The target is 50S ribosomal protein L11 methyltransferase from Gammaproteobacteria.

Target sequence: MPEVFELPEENLFNVFNILLLENKHRLVKQLKKCYEPNVHGHKTWSSSFLLMDYFQTHNIIKRSSDVIELGCGWGAASIYCKKNGAKSVTGLDIDDNVFPYLEVQAALNDVTIKESRRSYEKLTARHLAQYNLMIGADICFWDDLAVKLEKLFKRALGAGVKRILLADPGRQPFLDLAERCQNFAKVDLREWYVCDPEYFDGYVLDLKPKTSKKAN

Starting nanobody, with residues numbered sequentially along each chain: QVQLQESGGGLVQAGGSLRLSCTYSGQTSGVNAVGWFRQAPGKERETVATIGIRLGRTQYADAVKGRFTISRDNAKDTVYLEMNSLKPEDTAVYYCASAPFGGSLRDSDNWGQGTQVTVSS

Modelled complex:
Amino acid sequence: MPEVFELPEENLFNVFNILLLENKHRLVKQLKKCYEPNVHGHKTWSSSFLLMDYFQTHNIIKRSSDVIELGCGWGAASIYCKKNGAKSVTGLDIDDNVFPYLEVQAALNDVTIKESRRSYEKLTARHLAQYNLMIGADICFWDDLAVKLEKLFKRALGAGVKRILLADPGRQPFLDLAERCQNFAKVDLREWYVCDPEYFDGYVLDLKPKTSKKAN
Amino acid sequence: QVQLQESGGGLVQAGGSLRLSCTYSGQTSGVNAVGWFRQAPGKERETVATIGIRLGRTQYADAVKGRFTISRDNAKDTVYLEMNSLKPEDTAVYYCASAPFGGSLRDSDNWGQGTQVTVSS
């Protein structure tokens, strides 16, 4: 982990009351010398901004929130949740090269985010029982991932997760996932946009458990 | 690859109007947003207006609100900038840029060559 001596204001931006690093930031360039991410975690922030705006608009994050972020990357949405009072926030990513970036960005915001390197298949009901909110931004790029996410969402809701919120620019596997989730969850799929830090549009998928029926 | 070509620039007197066009070609199914930017000599490039291709949502810089209108024609893969009530401070090279799904316009890899707009007093 590189040592942080100074955090200059250049190539930072402040949005949703959190500080975010741009790709050109000196600290990002330093981290790239040691940690080359295998995933596009630093490349696309748009769906994270859709989530943060949705959270703000609907007052989603509570002091009782125990949050897991799937495919957290550098952790913008996770940092938002923690800064807005979530009880606990865990960033999950299969690529542990993202976590040094998340740690630097979280430190800029005076928060700590728990880290978990784990595939979706390895999130058991026992792991999932510790969370009440599951989130993800731009994580459903392929049909294979959509299948894995569908299975995970069934398991999560069954384990007691109360809400699942995904933002996506409108990729077909994500739209297919939203349709299939109607078989096991209350599904709300909305078009969403933000104009700050720049224009982005897409969708927010909002899943809740169905009205309870006694399972035997 | 997406290629963009601007047209419609020129010389106009203050208070006049121009209409810029940005036609994009190549792998156009991946284009999710298009934006107009401008750069005056010695100044940094700035956003003028953006439009989402799928949803049609627009955003304008404060300096151009009420005077400029961005629009799209998805059948022609073309985005327009209608510029009315032009002022000398609107003088700049105007660029269009495109972004894919989830991509940034400001940091786009896909820019046109630019078209000069000159507004004389």
């Amino acid at each position: 982990m590189p040592e942080v001596f100074e955090l200059p204001e250049e190539n930072l931006f402040n949005v949703f009351n959190i500080l975010l690093l741009e790709n050109k930031h000196r600290l990002v360039k330093q981290l790239k010398k040691c940690y080359e991410p295998n995933v596009h975690g630093h490349k696309t922030w748009s769906s994270s901004f859709l989530l943060m705006d949705y959270f703000q608009t609907h007052n989603i994050i509570k002091r009782s929130s125990d949050v897991i972020e799937l495919g957290c990357g550098w952790g913008a949405a996770s940092i938002y949740c923690k800064k807005n009072g979530a009880k606990s926030v865990t960033g999950l990513d299969i690529d542990d090269n993202v976590f040094p970036y998340l740690e630097v960005q979280a430190a800029l915001n005076d928060v700590t985010i728990k880290e978990s390197r784990r595939s979706y298949e390895k999130l058991t009901a026992r792991h999932l029982a510790q969370y009440n909110l599951m989130i993800g931004a731009d994580i459903c790029f392929w049909d294979d991932l959509a299948v894995k996410l569908e299975k995970l969402f069934k398991r999560a809701l069954g384990a007691g997760v109360k809400r699942i919120l995904l933002a996506d620019p409108g990729r077909q596997p994500f739209l297919d996932l939203a349709e299939r989730c109607q078989n096991f969850a209350k599904v709300d799929l909305r078009e969403w946009y933000v104009c700050d830090p720049e224009y982005f549009d897409g969708y927010v998928l909002d899943l809740k458990p169905k009205t309870s029926k006694k399972a035997n | 690859q997406v290629q963009l070509q601007e047209s419609g620039g020129g010389l106009v007197q203050a208070g006049g109007s121009l209409r810029l066009s940005c036609t994009y070609s190549g792998q156009t199914s991946g284009v999710n947003a298009v934006g107009w930017f401008r750069q005056a000599p010695g100044k940094e490039r700035e956003t003028v207006a953006t439009i989402g291709i799928r949803l049609g949502r627009t955003q304008y810089a404060d300096a151009v609100k009420g005077r400029f209108t961005i629009s799209r024609d998805n059948a022609k893969d073309t985005v327009y900038l209608e510029m009315n009530s032009l002022k000398p401070e609107d003088t700049a090279v105007y660029y269009c840029a495109s972004a894919p799904f989830g991509g940034s316009l400001r940091d786009s890899d896909n820019w046109g060559q630019g078209t000069q707009v000159t507004v004389s007093s």

All structures and changes in binding described here are computed predictions, and none has been confirmed by measurement.

Trial 1. Would a nanobody carrying N32Q and G103L be predicted to outcompete the starting design, our first parent sequence, for the target?

Result: No, plausibly it would lose. In the parent, N32 of CDR1 forms a hydrogen bond with target D201, and G103 of CDR3 grazes target F200. The variant cannot be placed reliably on the target. A longer amide might overshoot D201, or leucine might crowd the loop, but the two effects cannot be separated.

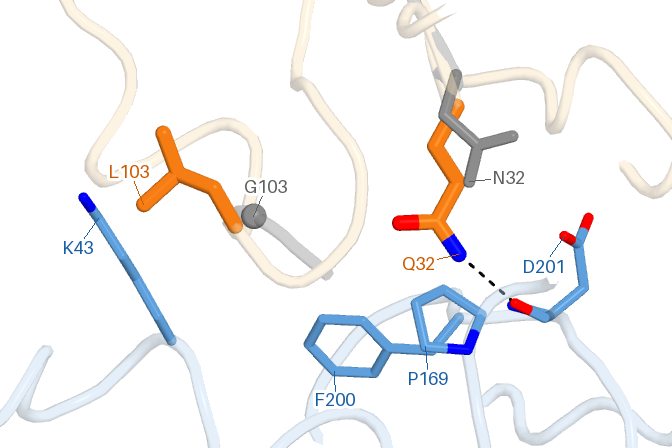
N32Q and G103L near target K43, P169, F200 and D201, with old side chains in gray, new ones in orange and target residues in blue. These views use one predicted model apiece and draw its polar contacts as dashes; the text counts only contacts that most of the models share.

Trial 2. Do the replacements T50L and L55Y give the target a stronger predicted partner than the parent sequence?

Result: No, a weaker one. Both positions lie in CDR2, where T50 brushes target Y199 and L55 rests against target D201. The variant has no dependable binding geometry. Both new side chains are larger, so crowding is a possible cause.

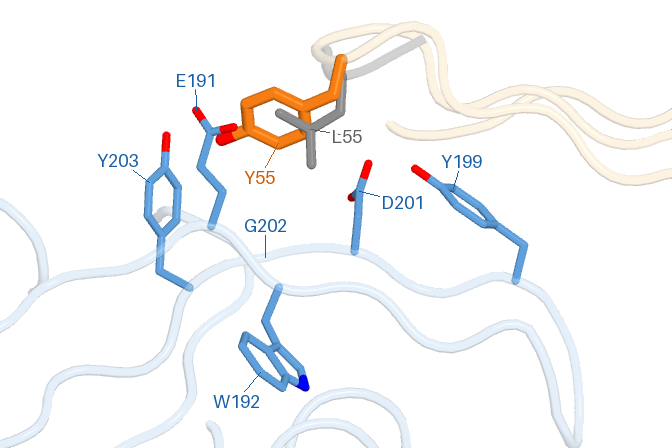
L55Y, laid onto the parent's pose, near target E191, W192, Y199, D201 and Y203.

Trial 3. What is the expected binding outcome of G52P with G102P, relative to the parent sequence?

Result: Binding is likely impaired. G52 in CDR2 makes slight contact with target Y199, while the backbone of G102 in CDR3 hydrogen-bonds to target S46. With the prolines, the model settles on no trustworthy complex. Proline restricts the backbone and lacks an amide hydrogen, so either loop may lose a shape that glycine allows.

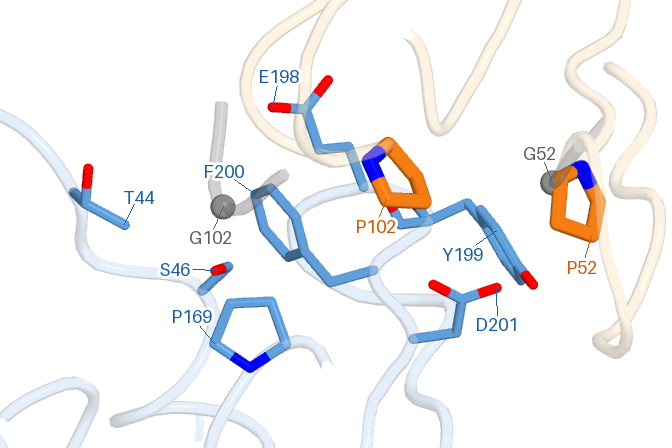
G52P and G102P, laid onto the parent's pose, near target S46, P169, Y199 and F200.

Trial 4. How would you characterise the predicted effect of N32Y on binding?

Result: Unfavourable, as modelled binding suffers. Tyrosine puts a large ring in place of the small amide that bonds to target D201. The variant's position on the target is uncertain, so what the ring touches is unknown. This parent may depend on the hydrogen bond.

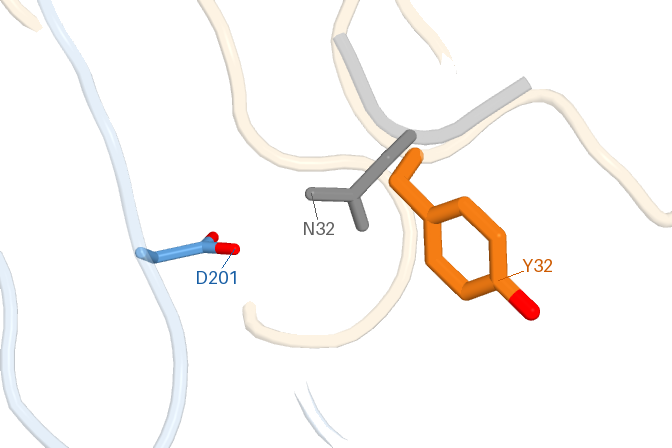
N32Y beside target D201.

Trial 5. Compared with the parent sequence, does the D107N version have improved predicted binding?

Result: No, predicted binding has declined. D107 in CDR3 has no lasting contact with the target, yet removing its charge leaves the model without a reliable pose. The contacts do not explain this result.

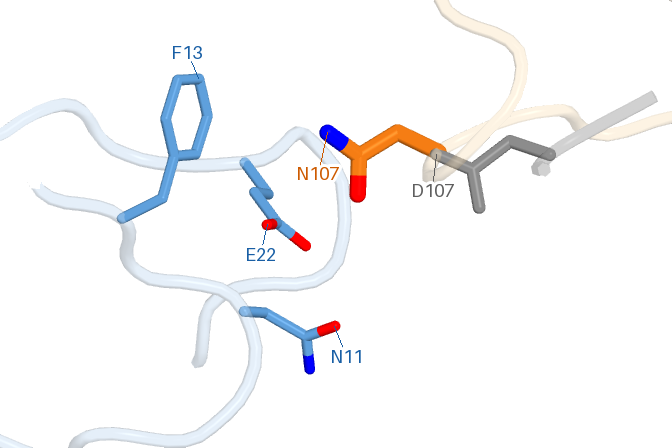
D107N with target N11, F13 and E22.

Trial 6. Would the N32L variant be expected to outcompete the parent sequence?

Result: No, it would probably lose. Leucine is close to asparagine in size, but its side chain cannot hydrogen-bond to target D201, and no convincing pose emerges. Together with trial 4, this suggests that asparagine helps hold the starting design in place.

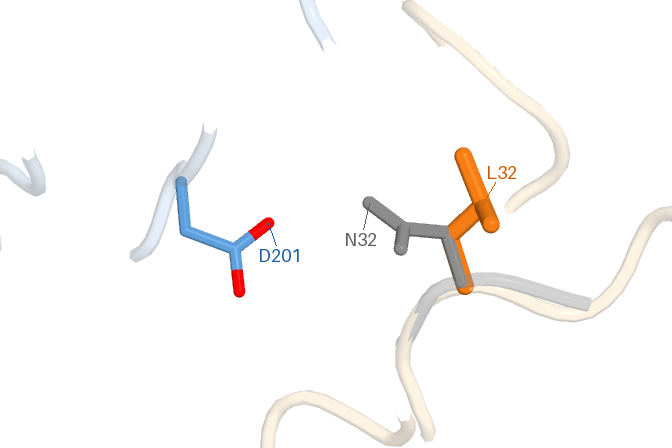
N32L, laid onto the parent's pose, beside target D201.

Trial 7. Does combining L55G and P100Q give the target a stronger partner in the model?

Result: No, the modelled partner is weaker. Glycine removes the side chain that lies against target D201, and glutamine replaces a CDR3 proline that makes no persistent target contact. How the variant sits is unresolved. Both replacements may loosen their loops, and neither can be blamed individually.

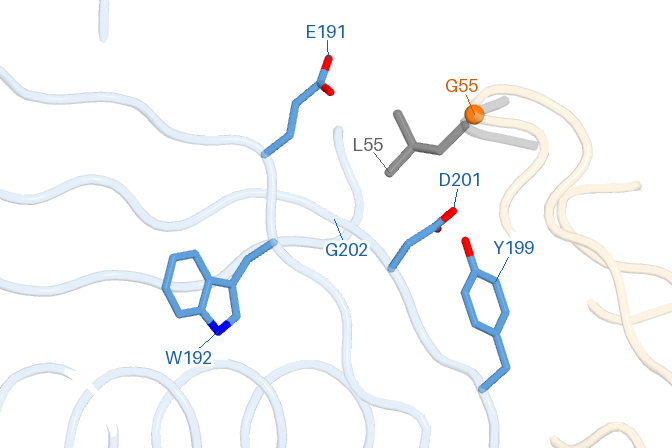
L55G, laid onto the parent's pose, near target E191, W192, Y199 and D201.

Trial 8. What binding outcome should we expect from R54V with G102L?

Result: Binding is likely poorer than the parent's. R54 in CDR2 forms a salt bridge with target D201 and leans on target Y203, while the G102 backbone bonds to target S46. The variant finds no credible placement. Valine lacks arginine's charge and reach, and leucine may strain CDR3, so either could be responsible.

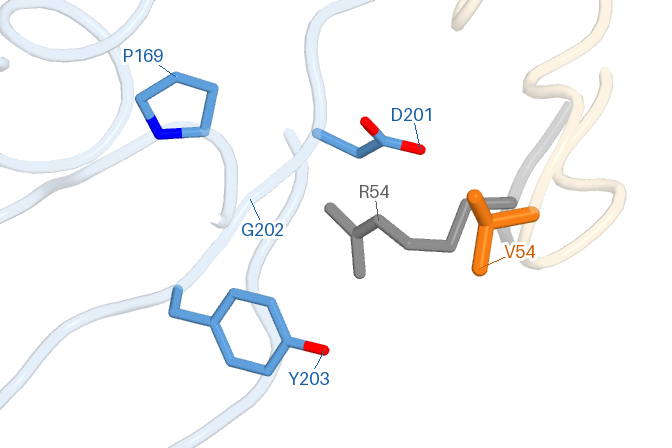
R54V, laid onto the parent's pose, near target P169, D201, G202 and Y203.

Trial 9. How would you describe the computed effect of R57V on binding?

Result: Strongly favourable, with a large predicted improvement. R57 in CDR2 lies against target Y193 and Y199, and valine keeps contact with both. Elsewhere, nanobody F101 loses its contact with target P169, so the gain does not come from touching more residues. A compact, nonpolar side chain probably fits these aromatic rings at less cost than a long, flexible, charged one. R57V is carried forward into the parent sequence.

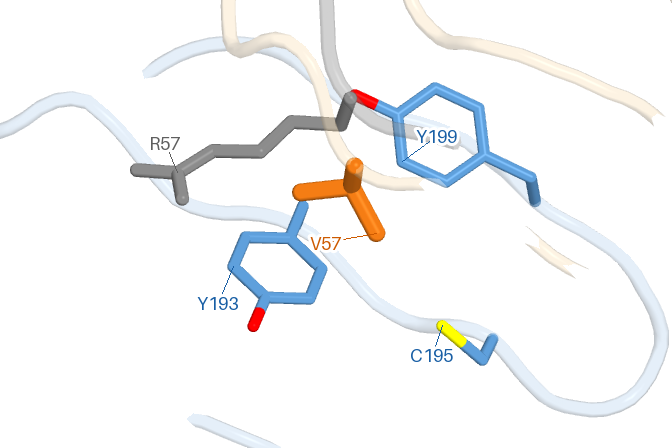
R57V with target Y193, C195 and Y199.

Trial 10. Against this new parent sequence, does the version with R54K and V57R show improved predicted binding?

Result: No, predicted binding has declined sharply. The parent's R54 pairs with target D201, and its V57 sits against target Y193 and Y199, but the variant has no well-defined pose. Restoring arginine at 57 undoes the previous gain and could account for much of the drop. Lysine at 54 keeps the positive charge, and its own effect cannot be read from this comparison.

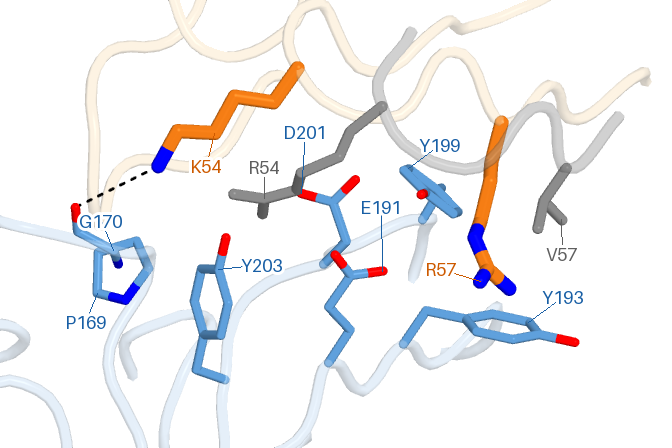
R54K and V57R near target E191, Y193, Y199, D201 and Y203.

Trial 11. Would D107N, now added to the parent containing V57, be predicted to outcompete it?

Result: Plausibly not, since they look evenly matched. Neither aspartate nor asparagine at 107 holds a contact with the target. Neighbouring nanobody R106 gains a salt bridge with target E22, but this brings no clear predicted benefit. The parent keeps D107.

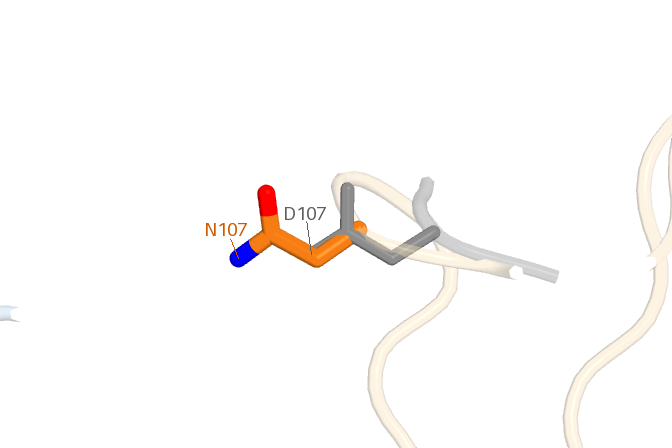
D107N, with no target residue close enough to be drawn.

Trial 12. Does Q59I give the target a stronger predicted partner than the parent sequence?

Result: Yes, a stronger one. Q59 in CDR2 touches target C195, and isoleucine keeps that contact while also reaching target Y199. Nanobody A33 and T50 now settle against Y199 too. Exchanging a polar amide for a branched hydrocarbon seems to complete a largely nonpolar pocket around this tyrosine. Q59I joins R57V in the parent sequence.

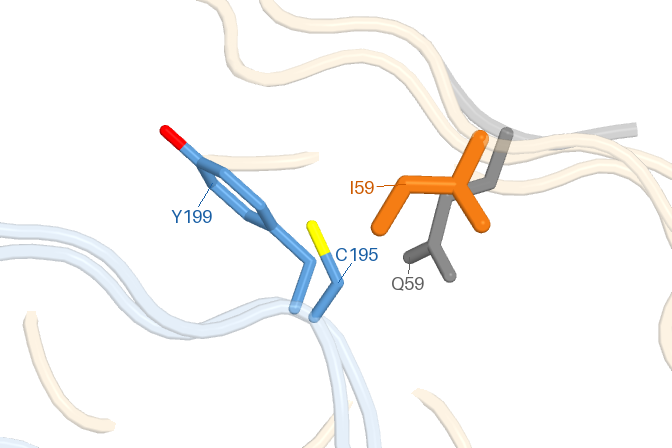
Q59I with target C195 and Y199.

Trial 13. What is the expected outcome of D107N in the parent containing both V57 and I59?

Result: Binding is likely comparable. Position 107 again has no stable target contact with either side chain, and the replacement is not kept. Its charge appears to matter little here, so the loss in trial 5 may reflect a more fragile starting pose.

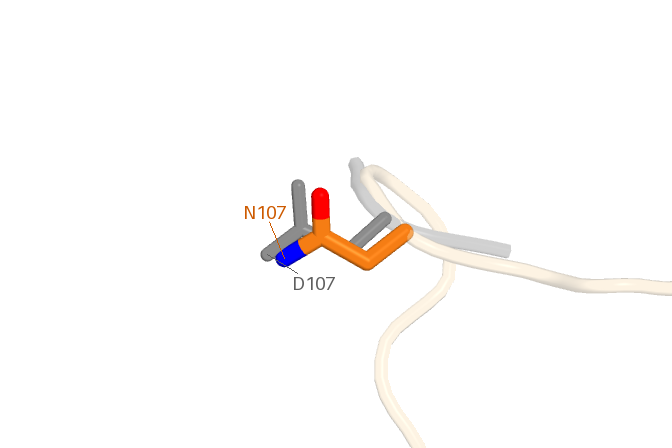
D107N, with no target residue near enough to appear.

Trial 14. How would you characterise the predicted effect of N32Y together with P100Q?

Result: Favourable, as modelled binding improves. Nanobody position 32 gives up its hydrogen bond to target D201, and the new ring lies against target Y199 and F200. Q100, like the proline before it, makes no sustained target contact. Other CDR3 contacts change: F101 gains target G170 and R171, while the hydrogen bonds from G102 to target S46 and from S104 to target E198 disappear.

Aromatic packing and an adjusted loop may outweigh the lost bonds, but neither replacement can take sole credit. N32Y alone fared worse in trial 4, so its value apparently depends on V57, I59, Q100 or some combination of them. Both replacements enter the parent sequence.

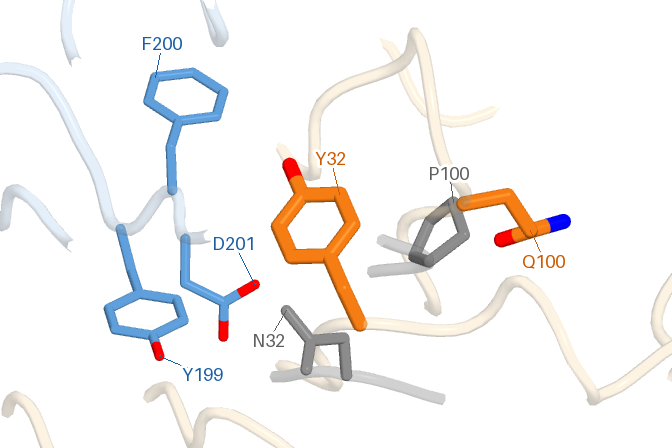
N32Y and P100Q with target Y199, F200 and D201.

Trial 15. Compared with the parent sequence, does the version with L55D and V57R have improved predicted binding?

Result: No, predicted binding has fallen steeply. In this parent, L55 rests on target Y193. Aspartate instead hydrogen-bonds to target Y199 and brings its negative charge close to target D201. R57 retains valine's contacts with target Y193 and Y199 and adds a hydrogen bond to Y193. Meanwhile, nanobody R54 loses its contact with target Y203 and its salt bridge, which in this parent is with target E191.

Charge repulsion and the return of a bulky arginine are both plausible causes, and the new hydrogen bonds do not appear to compensate. Neither replacement is kept.

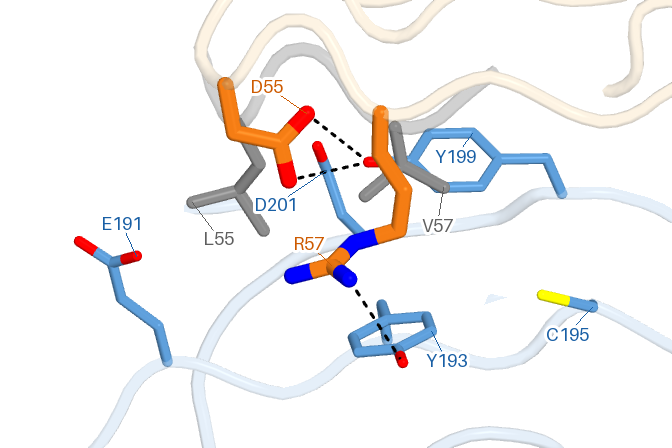
L55D and V57R with target E191, Y193, C195, Y199 and D201.

The best design overall is the one from trial 14, carrying N32Y, R57V, Q59I and P100Q. It is predicted to bind far better than the starting nanobody, and its interface is modelled with confidence.

Final sequence: QVQLQESGGGLVQAGGSLRLSCTYSGQTSGVYAVGWFRQAPGKERETVATIGIRLGVTIYADAVKGRFTISRDNAKDTVYLEMNSLKPEDTAVYYCASAQFGGSLRDSDNWGQGTQVTVSS

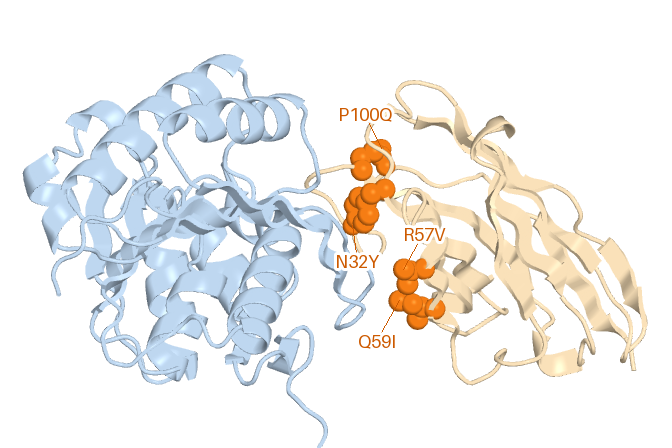
The whole final complex, with the target in pale blue, the nanobody in pale orange and side chains that differ from the start as orange spheres.

The predictions favor a binder that surrounds target Y199 with largely nonpolar side chains, supplied here by Y32, A33, T50, V57 and I59. The clearest evidence is for compact, branched hydrocarbons at 57 and 59, which also cover target Y193 and C195, respectively. Leucine at 55 adds contact with target Y193. A tyrosine at 32 reaches target F200 and is favored in the company of V57, I59 and Q100.

Around this core, the preferred model pairs nanobody arginines with target acids, R54 with E191 and R106 with E22, and rests them against target Y203 and F13, respectively. In CDR3, F101 covers target P169, G170 and R171, S104 touches target F200, and the backbones of L105 and R106 hydrogen-bond to target E198. These contacts support the model, though none is tested in isolation.

The predictions argue against arginine at 57 and, less directly, against a negative charge near target D201. Proline or leucine in place of the loop glycines also calls for caution, although these appear only in paired replacements. On this surface, close nonpolar fit seems to count for more than added hydrogen bonds.